User: The target is a PadR family transcriptional regulator.

Target sequence: MEESKALKRLKDKLTKENLWLYVIKELSERPMYAYQVKVSLREKYGINVATVTVYTVLYKMEREGLIVKVRSGDDKLYTPTERGLEQFKLGLDFIREVSEKLRGVS

Starting nanobody: EVQLVESGGGLVQPGGSLTLSCAASGFTFRKYAMAWYRQAPGKKRELVAAITIPGNTEYMDSVKGRFTISRDNAKNSVYLQMNSLRAEDTAVYYCARIGAGGYEKPSWGQGTLVTVSS

Expert: The structures and effects described here come from prediction rather than measurement, and real binding may differ.

User: Numbering each chain sequentially, what does G102E in the binder's CDR3 do?

Expert: G102 grazes target E62, G65 and I67. Predicted affinity falls, so the starting design remains the parent. The variant has no reliable pose, but a glutamate may be repelled by target E62.

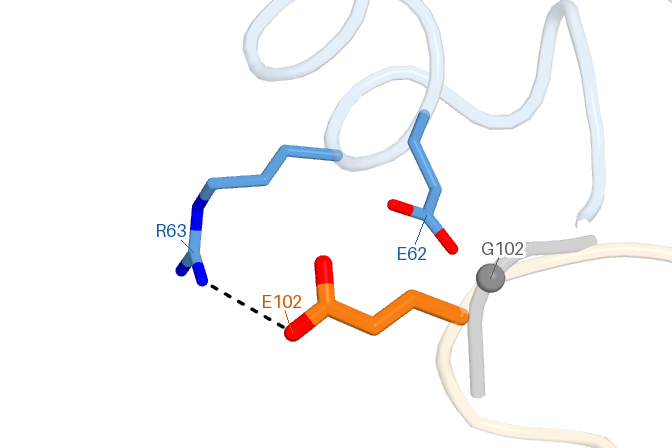
G102E near target E62 and R63, with the old side chain gray, the new one orange and target residues blue. In every panel, a dashed line is a polar contact in that particular model; the description keeps to bonds found in a majority of the models.

User: What about I53V in CDR2 together with G99A in CDR3?

Expert: I53 rests against target T81, E82 and L85, while G99 brushes target V68. The pair gives a predicted loss and cannot be placed with confidence. Either the shorter side chain at 53 or the added methyl at 99 could be responsible.

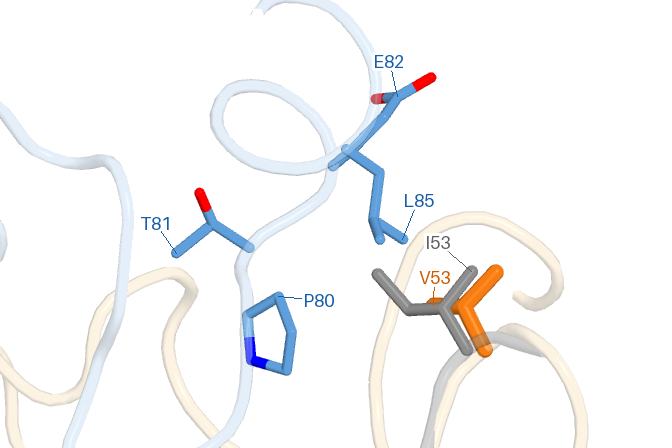
I53V laid onto the parent's pose, with target P80, T81, E82 and L85.

User: And I53D alone?

Expert: This replaces the same isoleucine against target T81, E82 and L85. Predicted affinity falls, and the pose is uncertain. Aspartate probably gives up hydrophobic contact while bringing a negative charge near target E82.

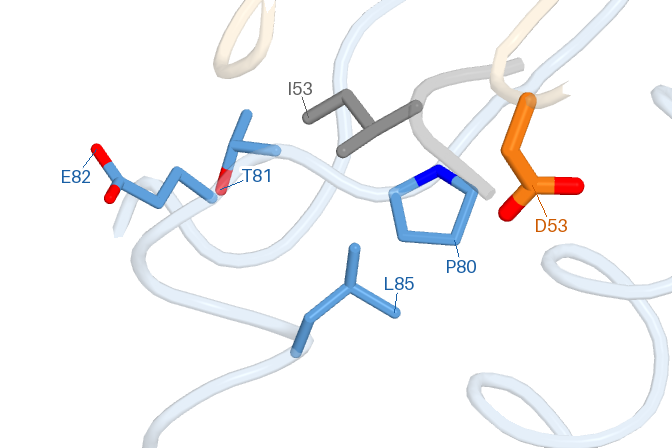
I53D overlaid on the parent's pose, beside target P80, T81, E82 and L85.

User: How does I98P in CDR3 fare?

Expert: I98 lies against target V68 and V70. The result is a predicted loss, with no dependable pose. Proline may cover those valines poorly, and it also constrains the backbone.

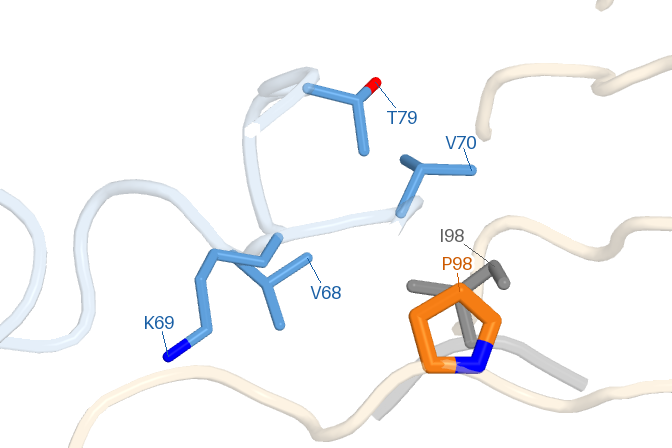
I98P with target V68, K69, V70 and T79.

User: What happens with T52Y in CDR2?

Expert: T52 sits against target R30 and P31. Predicted affinity falls. The binder's placement is unclear, though a tyrosine ring may be too large for this spot.

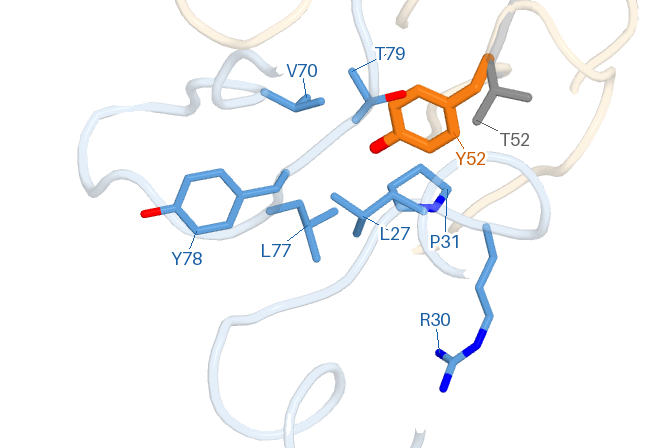
T52Y laid onto the parent's pose, among target residues including R30, P31 and T79.

User: What does P106E in CDR3 do?

Expert: P106 makes no consistent contact with the target. The substitution brings a predicted gain, and this design becomes the parent. E106 forms a salt bridge with target R71, the likely reason, and binder L47 picks up contact with target S72.

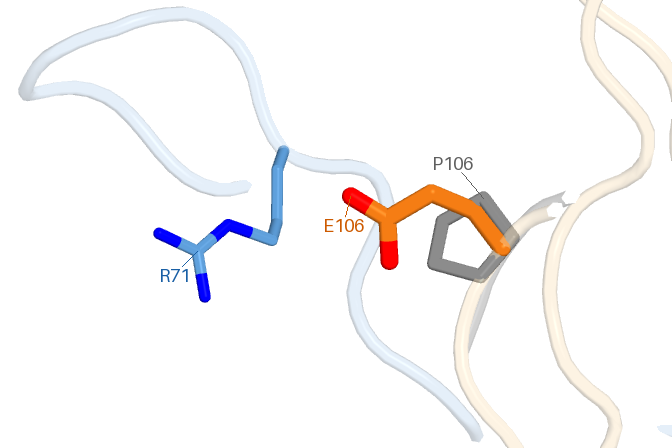
P106E beside target R71.

User: And G99F on that parent?

Expert: G99 only skims target V68. The predicted loss is large, and no trustworthy pose emerges. The loop may need glycine's small size or backbone freedom here.

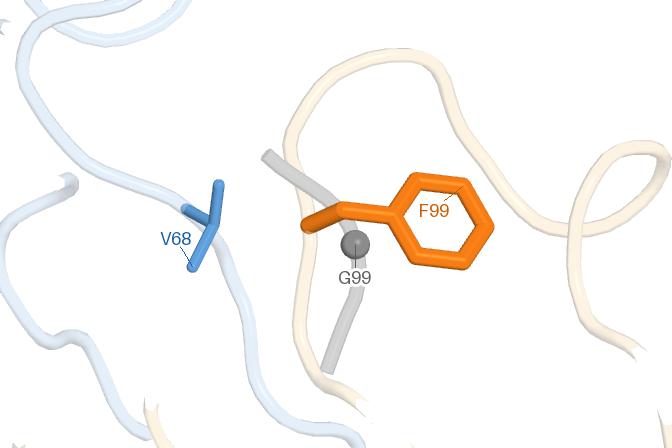
G99F beside target V68.

User: How about I98T?

Expert: I98 meets the target's V68 and V70. Predicted affinity falls, leaving the pose unresolved. Threonine is branched like isoleucine but smaller and polar, so this and the proline result suggest that the valines favor a substantial hydrophobic partner.

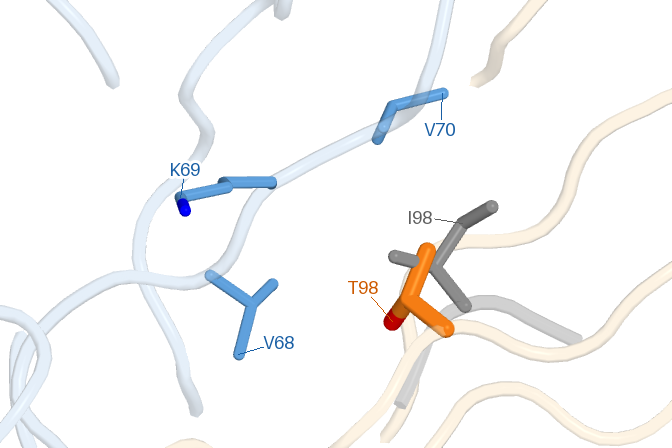
I98T with target V68, K69 and V70.

User: What if E58F in CDR2 is combined with G102Q?

Expert: In the parent, E58 contacts target P31, and G102 lightly touches target E62. Predicted affinity rises, and both substitutions are carried forward. F58 lies against target P31, Y33 and L77, a patch suited to an aromatic ring. Q102 reaches target E62 and R63 without the negative charge that glutamate brings. Either or both could explain the gain.

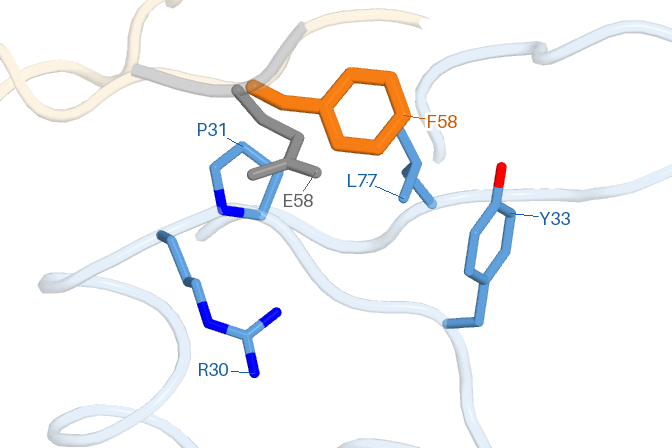
E58F with target R30, P31, Y33 and L77.

User: What about P54T with F58Y, both in CDR2?

Expert: P54 leans on target L85, and F58 on target P31, Y33 and L77. Predicted affinity is essentially unchanged, so the parent stays. T54 only grazes target S28 and L85, while Y58 keeps target P31 and L77 and hydrogen-bonds to Y33. The binder's own R30 also gains a salt bridge with target E82. The substitutions may each be neutral, or they may offset one another.

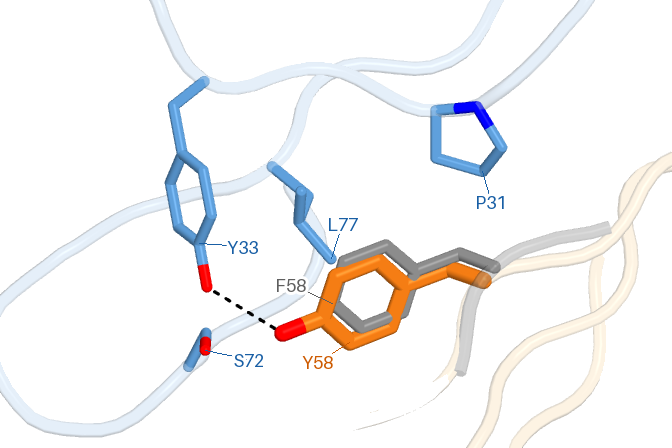
F58Y with target P31, Y33, S72 and L77.

User: How does N56G in CDR2 fare?

Expert: N56 hydrogen-bonds to the backbone of target S28 and rests on target E29. There is a large predicted gain, making this the new parent. G56 merely brushes the target from S28 to P31, but binder T52 now hydrogen-bonds to the S28 backbone and contacts target R30, and binder P54 meets S28. Removing the side chain probably lets the loop settle more closely against the target.

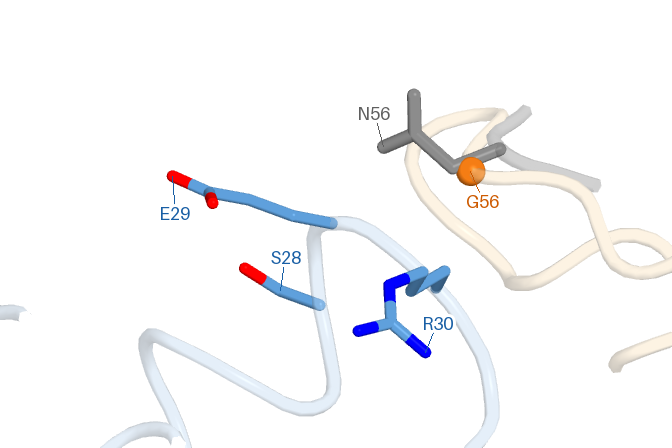
N56G with target S28, E29 and R30.

User: And A50G, also in CDR2?

Expert: A50 makes glancing contact with target P31. Predicted affinity falls. G50 has no lasting target contact, and the missing methyl may have filled space or steadied the binder's strand.

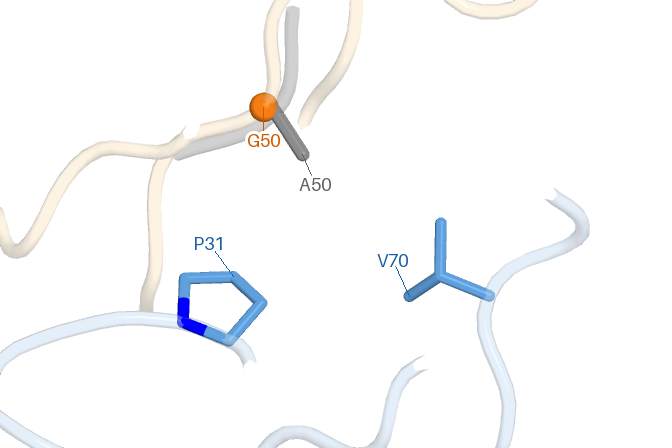
A50G with target P31 and V70.

User: What do G56N and F58R do together?

Expert: G56 skims target S28 through P31, and F58 sits against target P31 and L77. Predicted affinity falls sharply. N56 regains its contacts with target S28 and E29, while binder P54 loses S28. R58 lies against target P31, Y33 and L77 and hydrogen-bonds to Q36 and the P31 backbone, but it puts a positive charge near target R30. Undoing N56G probably costs much, and repulsion may add to it, though this design cannot separate the two.

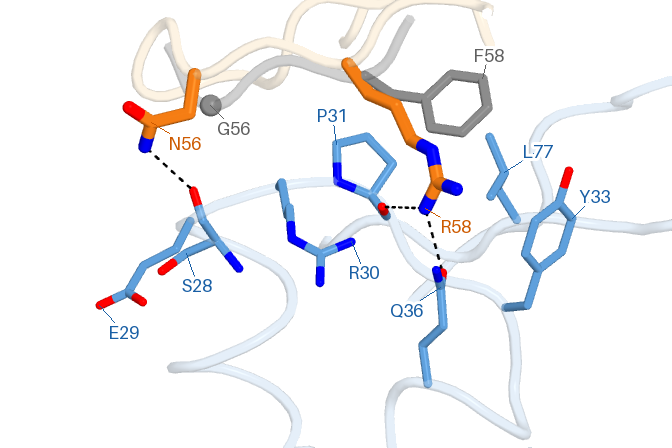
F58R and G56N with target S28, E29, R30, P31, Y33, Q36 and L77.

User: What about T52I?

Expert: T52 hydrogen-bonds to the backbone of target S28 and touches target R30 and P31. A large predicted loss follows. I52 keeps R30 and P31 and adds target T79, but has no hydroxyl for the hydrogen bond. Taken with the tyrosine result, this suggests that the position needs a small polar side chain.

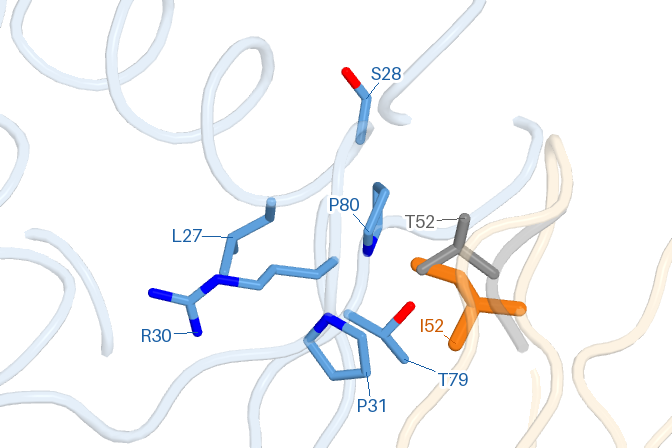
T52I with target L27, S28, R30, P31, T79 and P80.

User: How does E106R compare with the parent?

Expert: E106 is salt-bridged to target R71. Reversing the charge gives a predicted loss. R106 sits close to that same arginine, presumably replacing attraction with repulsion.

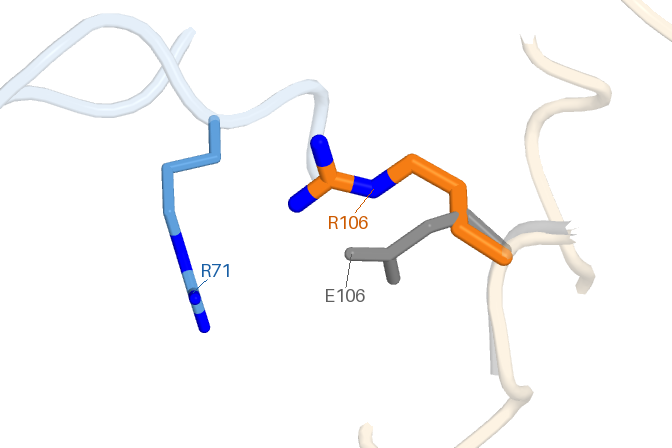
E106R beside target R71.

User: And G55S in CDR2?

Expert: G55 has no persistent contact with the target. Predicted affinity falls. S55 has none either, so the contacts do not explain the result, although the turn may favor a backbone shape that glycine adopts more easily.

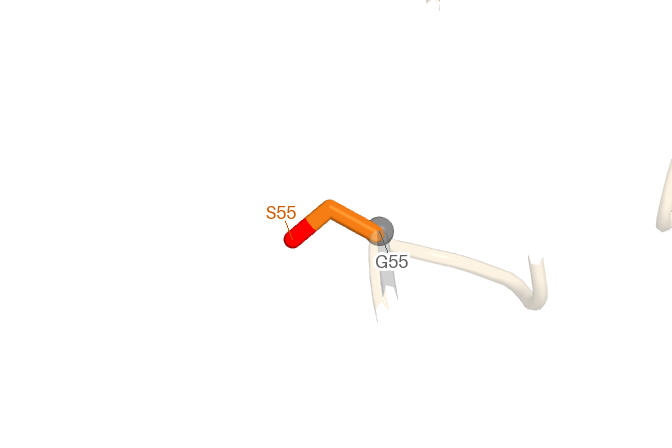
G55S, with no target residue near enough to be drawn.

User: What does K31R in CDR1 do?

Expert: K31 lies against target E82 and forms a salt bridge with it. Predicted affinity holds about level, and the parent keeps lysine. R31 makes the same interactions, suggesting that either positive side chain serves.

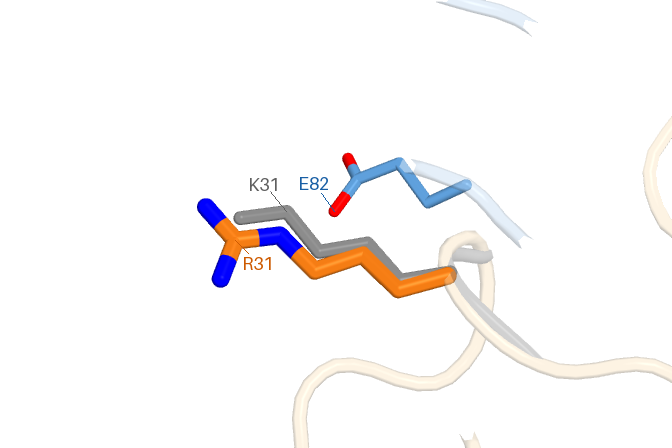
K31R beside target E82.

User: What happens with G99Y?

Expert: G99 lightly contacts target V68. The design shows a predicted loss and is set aside. Y99 still only grazes V68, while binder Q102 loses its contact with target E62. As with phenylalanine, the ring may disturb CDR3 while offering little in return.

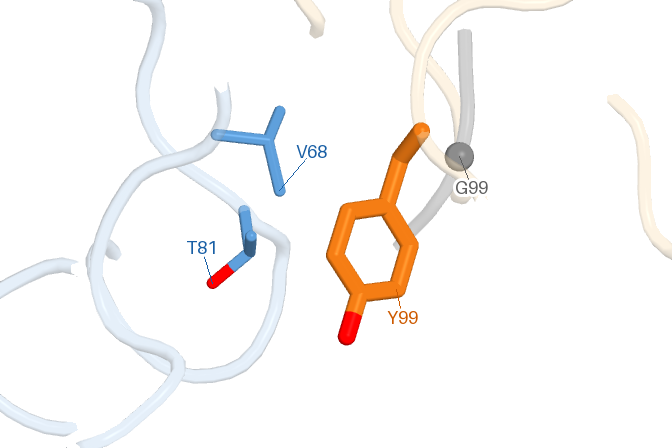
G99Y with target V68 and T81.

User: Which design comes out best overall?

Expert: The design carrying N56G, E58F, G102Q and P106E does, with a large predicted gain over the start and a confidently modelled interface.

Its sequence: EVQLVESGGGLVQPGGSLTLSCAASGFTFRKYAMAWYRQAPGKKRELVAAITIPGGTFYMDSVKGRFTISRDNAKNSVYLQMNSLRAEDTAVYYCARIGAGQYEKESWGQGTLVTVSS

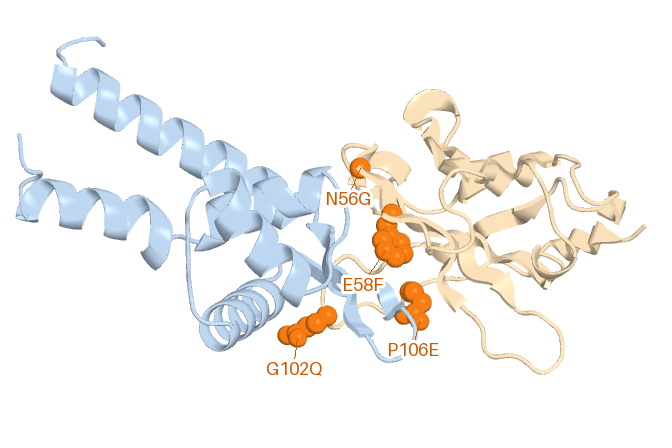
The whole final complex, with the target pale blue, the binder pale orange and side chains that differ from the start as orange spheres.

User: What does this target want from a binder?

Expert: The predictions favor a compact CDR2 fitted against target S28 to P31, with glycine at binder position 56 and a threonine at 52 that hydrogen-bonds to the target backbone. They also favor keeping binder A50, G55 and G99, despite their little or no direct contact.

Hydrophobic contact comes from binder I53 against target T81, E82 and L85, and from binder I98 against target V70. An aromatic residue at 58 appears to suit target P31 and L77, and a neutral glutamine at 102 to suit target E62, though neither is tested alone. The binder's framework residues Y37 and L47, never varied, meet the target strand from V70 to S72.

The favored charges are complementary: lysine or arginine at 31 for target E82, and glutamate at 106 for target R71. The predictions argue against acidic residues at binder 53 or 102, arginine at 106 and possibly 58, larger side chains at 52, rings at 99, and proline or threonine at 98.